Target, DNA polymerase III subunit chi from a Xanthomonadales bacterium: MTAECQVDFYLLRNAALEVRQFACRLAAMAWERGHRVAMLVESEQAAEELDRLLWDFPPGRFIPHEAGPDGAAAPVWIASAASLKEGDVVINLSPQPVAEPSRFRRLLEIVPQVEAQRRASREKFRYYRDRGFRAEMHEISE

Starting minibinder, 81 residues: QVPLSDKMVEGMRKAQRFVIDLLPGDEKSEEEREEQWNEIVRLYKELSPEEQRVFLRRMFFMTIGLIKYFRERRREERRRQ

Backbone model:
Amino acid sequence: MTAECQVDFYLLRNAALEVRQFACRLAAMAWERGHRVAMLVESEQAAEELDRLLWDFPPGRFIPHEAGPDGAAAPVWIASAASLKEGDVVINLSPQPVAEPSRFRRLLEIVPQVEAQRRASREKFRYYRDRGFRAEMHEISE
Amino acid sequence: QVPLSDKMVEGMRKAQRFVIDLLPGDEKSEEEREEQWNEIVRLYKELSPEEQRVFLRRMFFMTIGLIKYFRERRREERRRQ
Repeated sequence: MTAECQVDFYLLRNAALEVRQFACRLAAMAWERGHRVAMLVESEQAAEELDRLLWDFPPGRFIPHEAGPDGAAAPVWIASAASLKEGDVVINLSPQPVAEPSRFRRLLEIVPQVEAQRRASREKFRYYRDRGFRAEMHEISE
Repeated sequence: QVPLSDKMVEGMRKAQRFVIDLLPGDEKSEEEREEQWNEIVRLYKELSPEEQRVFLRRMFFMTIGLIKYFRERRREERRRQ
């Protein structure tokens, strides 16, 4: 294997765990460790909703973040596939796999307890493995 | 938890951009920085007193977070040398 990006799938085993909120927790943790974080979303509406959420979540965290094509300088950047640039960590909140994962050191996928999304995640897992990336699964119960 | 109005969010986004533009590597002129600052002040003055307090608290902690982030990346770079 020649790929250097580590792919991690977080399987949410508690139905109370909401995908976007979990993504914000991951972003906060990565940023607190000094990493540049991209949060990949599928639409401008999704970007706006995530941007507003990050002003209030996780509670008591004040995460510097920005949405849009000019936000790459922010420690946490909300991007589209067309605007996505290299960084330390990408958190994928879009239905498509991340193109060119080598642009990042880590790629994070989140899988809720919804059968359609679990099926889509198995396809993403295969996509990354077929291209030589290390992909691991992590079960999250709380 | 105080709900965020559209004016507060717009102001916070602009203030955050201003702080980010102060980080090393930014090439904005003094005139551009003054214009950004004046726009932030204008938006701030349109907020209610309660909104102003929330705005300042959030911007204070966000700025501290950015400073901590920059310091940690410089430490990491120095350890590699």

The site on the target comprised a helix bearing Glu48, Asp51, Arg52, Trp55 and Asp56, the following loop with Phe62 and Pro64, and a strand with His65 and Glu66. Target Trp31, Arg36, Ala74 and Pro75 extended this surface, which the binder met mainly with its first and third helices.

All structures were computed, so every effect on binding is a prediction rather than a measurement. Each step was compared with the template, the best design up to that point.

## Step 1: Lys68

Changing binder lysine 68 to proline gave a much poorer predicted binder. The lysine, in the third helix, had no steady target contact, yet the variant could not be placed reliably. Proline lacks a backbone hydrogen-bond donor and probably distorted this helix. The starting design remained the template.

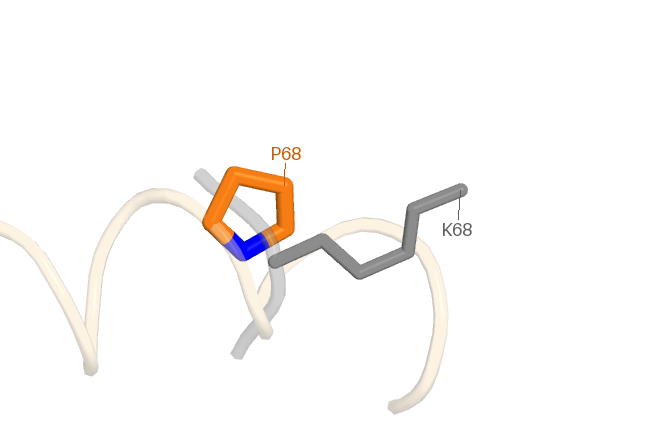
Binder lysine 68 to proline, overlaid on the earlier pose, with the old side chain gray and the new one orange; target residues, blue in the close-ups, are too distant to appear here. Only one of the repeated predictions is pictured each time, with dashes for its possible hydrogen bonds; some don't hold up in repeat predictions, and the text doesn't count them.

## Step 2: Leu66 and Arg73

Predicted affinity decreased when binder leucine 66 to valine was combined with arginine 73 to histidine, and both were dropped. In the third helix, Leu66 had rested against target Pro64 and Pro75, while Arg73 hydrogen-bonded to the target's Gly34 backbone and paired with its Asp88. Shorter side chains might not reach these partners, but the variant's pose was uncertain and the two effects could not be separated.

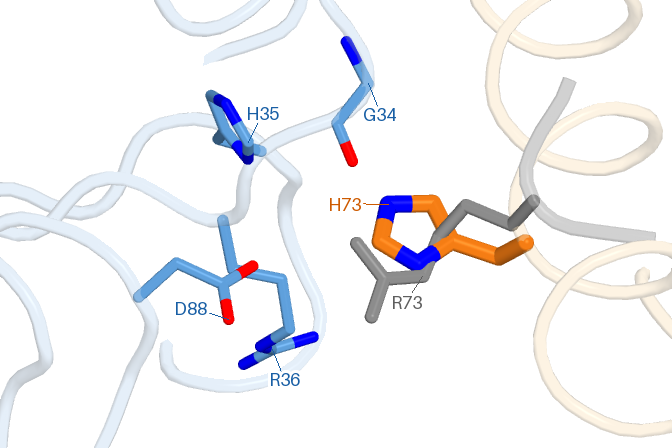
Binder arginine 73 to histidine, overlaid on the earlier pose, with target Gly34, His35, Arg36 and Asp88.

## Step 3: Met12 and Arg73

Together, binder methionine 12 to arginine and arginine 73 to phenylalanine were predicted to be very harmful, and neither was kept. Met12, in the first helix, had lain against target Trp55. The pair put a charge at that nonpolar contact and removed the polar group at position 73. No dependable pose emerged, and neither substitution could be blamed alone.

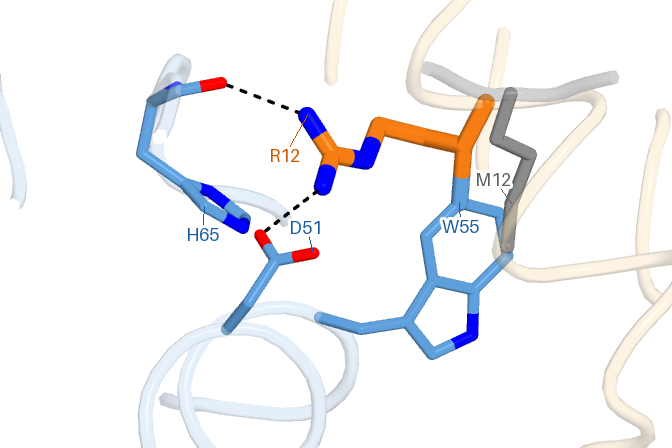
Binder methionine 12 to arginine, with target Asp51, Trp55 and His65.

## Step 4: Leu66

Binder leucine 66 to aspartate lowered predicted affinity and was discarded. The binding mode became uncertain. Target Pro64 and Pro75 had offered the leucine a nonpolar surface, which probably could not compensate a carboxylate for losing its surrounding water.

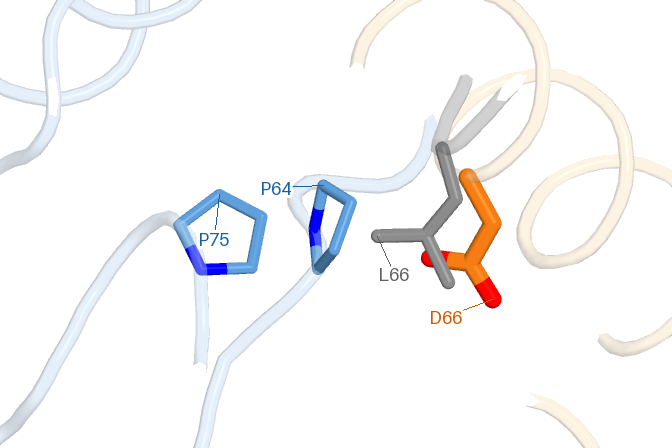
Binder leucine 66 to aspartate, with target Pro64 and Pro75.

## Step 5: Gln16 and Arg58

Predicted affinity was far lower with binder glutamine 16 to alanine plus arginine 58 to glutamine, so the template stood. Gln16, in the first helix, had touched target Trp55, Pro64 and His65 and hydrogen-bonded to the His65 backbone. Arg58, in the third, had hydrogen-bonded to the target's Trp55 backbone, paired with its Asp56 and leaned on its Phe62. The variant lacked a reliable pose, plausibly through loss of the glutamine's contacts, the arginine's charge, or both.

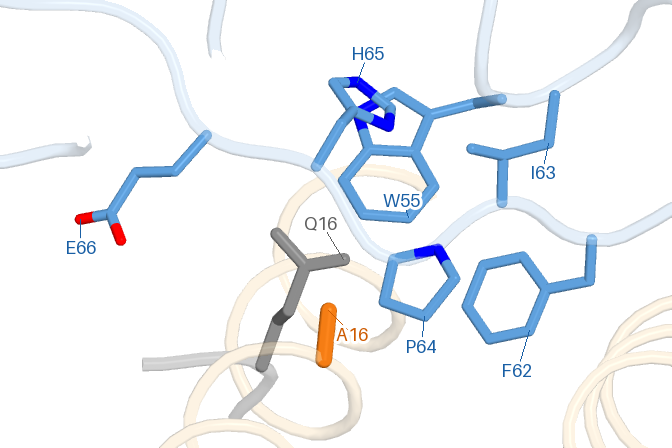
Binder glutamine 16 to alanine, with target Trp55, Phe62, Ile63, Pro64, His65 and Glu66.

## Step 6: Ile20

Binder isoleucine 20 to valine was predicted to be harmless, but was not adopted. This first-helix position exchanged contact with target Ala74 for Ala73. Binder Val9, Glu72 and Arg73 also gained packing against target Arg52, Arg33 and Gly34, respectively. Either branched side chain apparently suited the small alanine patch.

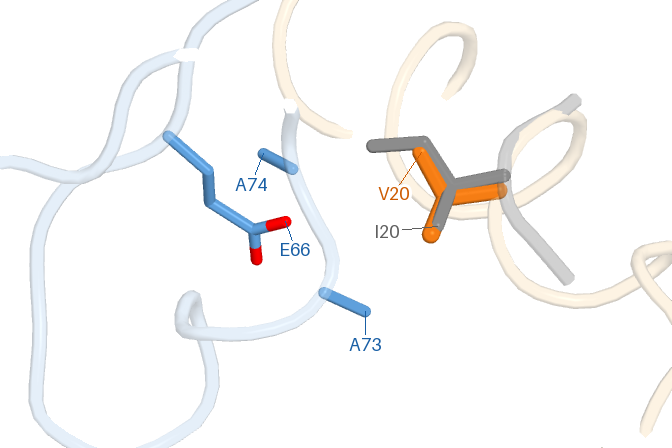
Binder isoleucine 20 to valine, with target Glu66, Ala73 and Ala74.

## Step 7: Arg13

With binder arginine 13 to leucine, predicted affinity decreased sharply, and the substitution was rejected. From the first helix, the arginine had formed salt bridges with target Glu48 and Asp51. Leucine could form neither, which likely explained why no convincing complex was found.

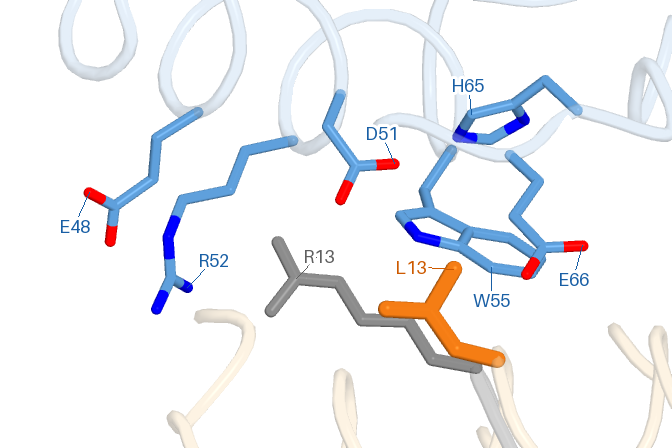
Binder arginine 13 to leucine, with target Glu48, Asp51, Arg52, Trp55, His65 and Glu66.

## Step 8: Gly65

Binder glycine 65 to lysine produced a better predicted binder, which became the template. The glycine, in the third helix, had only grazed target Trp31. Lysine lay against target Trp31 and Phe62 and hydrogen-bonded to the backbone of target Arg61. Its hydrocarbon stem and polar tip seemed to fill an unused space, and replacing glycine may also have steadied the helix.

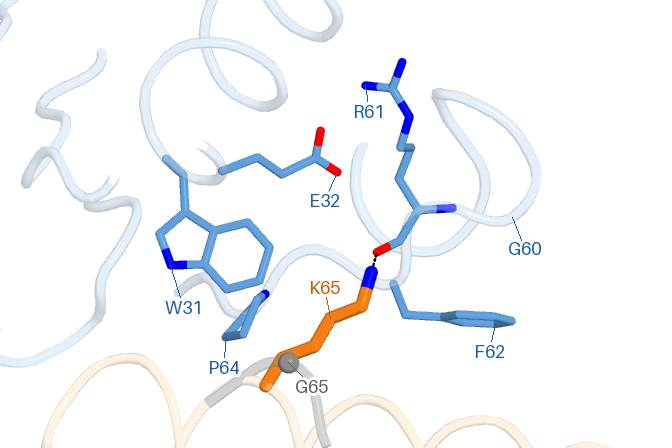
Binder glycine 65 to lysine, with target Trp31, Glu32, Gly60, Arg61, Phe62 and Pro64.

## Step 9: Arg57 and Tyr69

Binder arginine 57 to tyrosine and tyrosine 69 to phenylalanine together left predicted affinity about the same and were not retained. Both third-helix positions kept their partners: target Phe62 for position 57, and target Trp31, Arg36 and Pro75 for position 69. Binder Phe70 gained contact with target Ala73. The ring at position 69 therefore seemed more relevant than its hydroxyl.

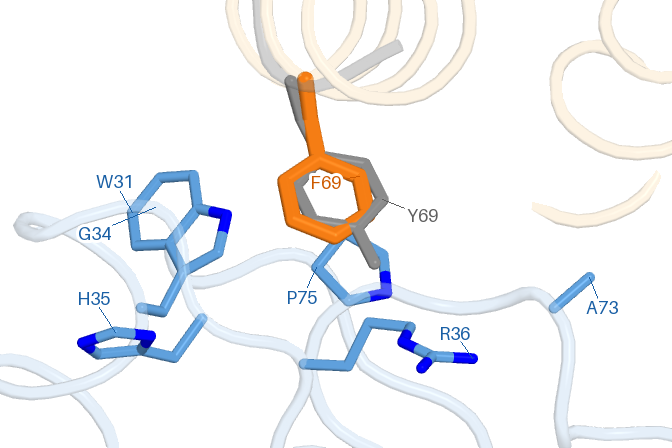
Binder tyrosine 69 to phenylalanine, with target Trp31, Gly34, His35, Arg36, Ala73 and Pro75.

## Step 10: Met62

Predicted affinity increased with binder methionine 62 to isoleucine, and this variant became the template. The methionine, in the third helix, had contacted only target Pro64, whereas isoleucine also reached target Trp55 and Phe62. Its branched shape, with bulk close to the backbone, probably fitted this hydrophobic patch more snugly.

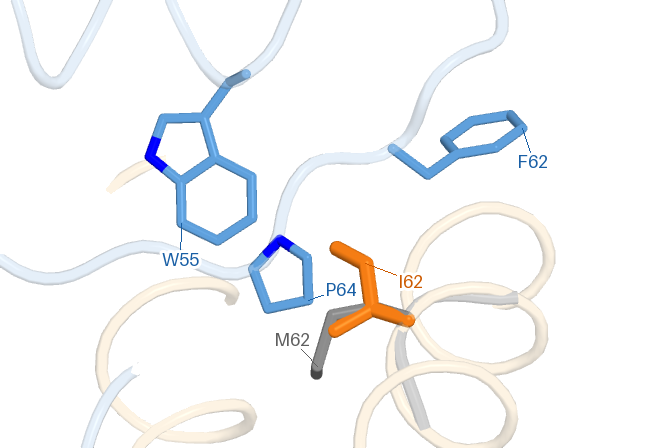
Binder methionine 62 to isoleucine, with target Trp55, Phe62 and Pro64.

## Step 11: Phe70

Binder phenylalanine 70 to isoleucine had little effect on predicted affinity and was set aside. The phenylalanine had just brushed target Ala73, and isoleucine made no lasting contact, suggesting that this third-helix position contributed little to the interface.

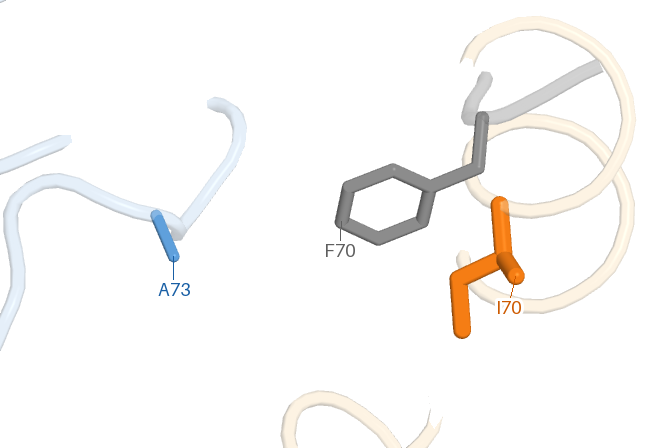
Binder phenylalanine 70 to isoleucine, with target Ala73.

## Step 12: Arg58

Binder arginine 58 to tyrosine was expected to hurt binding severely and was rejected. The ring packed against target Trp55 and Phe62, but the salt bridge to target Asp56 and the hydrogen bond to the Trp55 backbone disappeared. Binder Arg13 also lost its salt bridge to target Glu48, while binder Val9 gained contact with target Trp55. The added packing apparently could not replace the polar interactions.

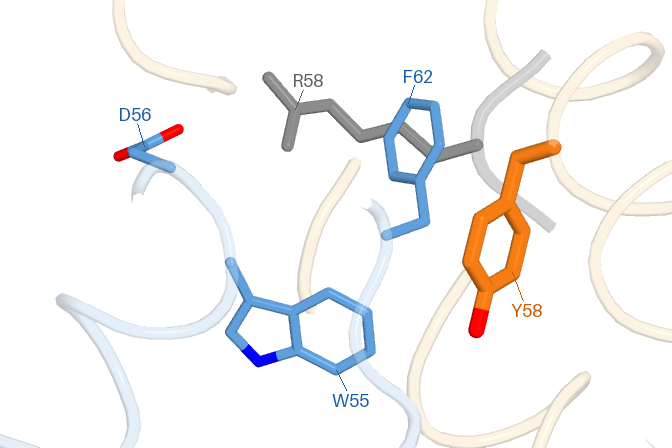
Binder arginine 58 to tyrosine, with target Trp55, Asp56 and Phe62.

## Step 13: Arg13

Binder arginine 13 to leucine, now made in the updated template, gave a far poorer predicted binder and was discarded. Here the arginine had rested on target Trp55 as well as pairing with target Glu48 and Asp51. The pose was again unreliable, suggesting that the additions in the third helix could not offset the missing charge.

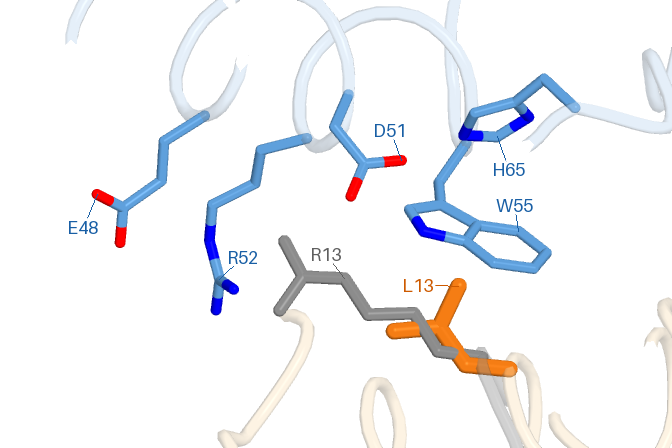
Binder arginine 13 to leucine, with target Glu48, Asp51, Arg52, Trp55 and His65.

## Step 14: Phe61

Predicted affinity was essentially unchanged by binder phenylalanine 61 to methionine, and the template was kept. Both side chains reached from the third helix to target Phe62, so this contact did not seem to need an aromatic ring. Binder Arg17 gained packing against target Glu66.

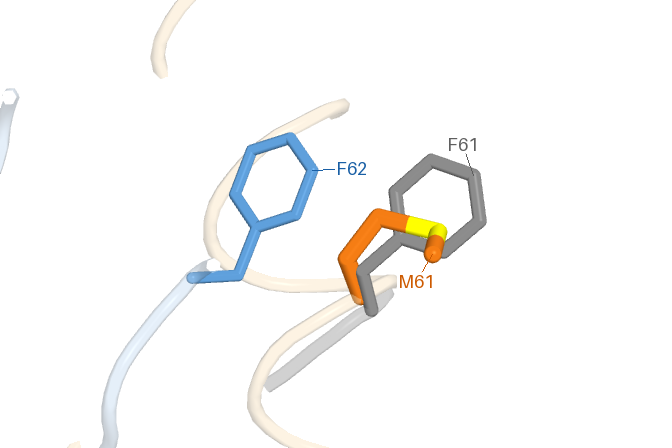
Binder phenylalanine 61 to methionine, with target Phe62.

## Step 15: Glu30 and Arg73

The combination of binder glutamate 30 to proline and arginine 73 to leucine was predicted to be harmless, but was not carried forward. Position 30, in the second helix, had no steady target contact in either form. Leu73 gave up the arginine's bonds to target Gly34 and Asp88 and only skimmed target Arg36, against which binder Tyr69 gained packing. Relief of the repulsion between binder Arg73 and target Arg36 may have balanced the losses. Arg73 thus appeared dispensable, hinting that the accompanying substitutions mattered in steps 2 and 3.

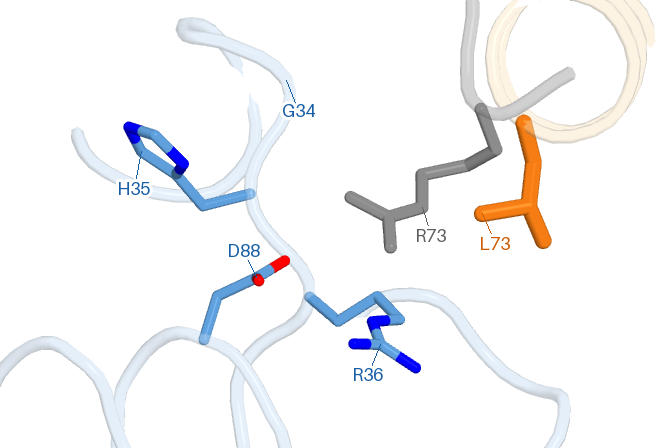
Binder arginine 73 to leucine, with target Gly34, His35, Arg36 and Asp88.

## Step 16: Arg58 and Phe61

Predicted affinity was higher with binder arginine 58 to lysine plus phenylalanine 61 to methionine, and both entered the template. Lys58 preserved the Trp55 backbone hydrogen bond, the Asp56 salt bridge and the Phe62 contact on the target, and Met61 still touched target Phe62. Binder Arg73 lost its salt bridge to target Asp88. Since Met61 alone had been neutral, the gain probably came from Lys58 or from the combination, although the contacts did not explain it.

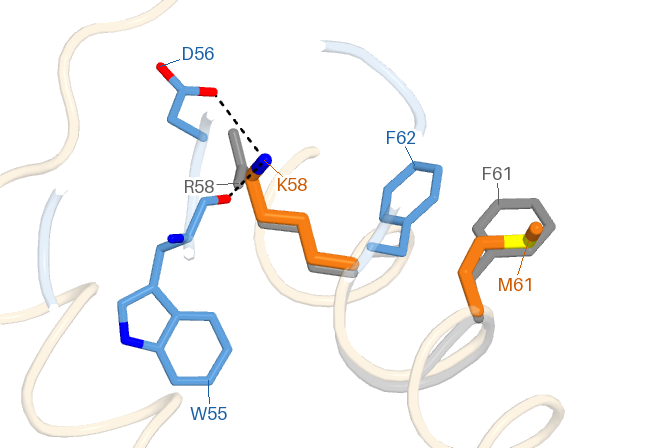
Binder arginine 58 to lysine and phenylalanine 61 to methionine, with target Trp55, Asp56 and Phe62.

## The resulting design

Best design overall: QVPLSDKMVEGMRKAQRFVIDLLPGDEKSEEEREEQWNEIVRLYKELSPEEQRVFLRKMFMITIKLIKYFRERRREERRRQ

This design carried Lys58, Met61, Ile62 and Lys65. It was a much better predicted binder than the starting design, with a confidently modeled interface.

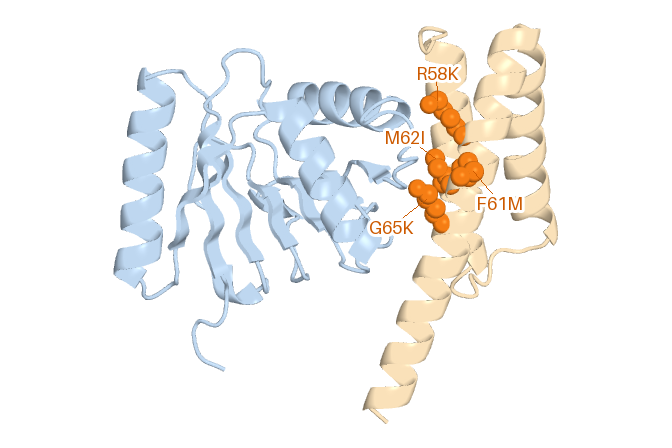
The final complex, with the target pale blue, the binder pale orange and the side chains that differ from the start as orange spheres.

## What the predictions favored

The predictions favored nonpolar coverage of target Trp55, Phe62 and Pro64, flanked by positive charges. On the binder, this meant a branched hydrophobe at position 62, leucine at 66 against the target's prolines, and lysine at 65 reaching target Trp31 and the Arg61 backbone. Arg13 served target Glu48 and Asp51, and a basic residue at 58, best as lysine alongside Met61, served target Asp56. Binder Met12 and Gln16 also covered target Trp55, though neither was tested alone.

Binder positions 20, 61 and 70 accepted the other hydrophobes tried, while 30, 57, 69 and 73 tolerated changes made in pairs. The predictions argued against uncharged replacements at binder positions 13 and 58, an acid at 66, and proline at 68 within the third helix.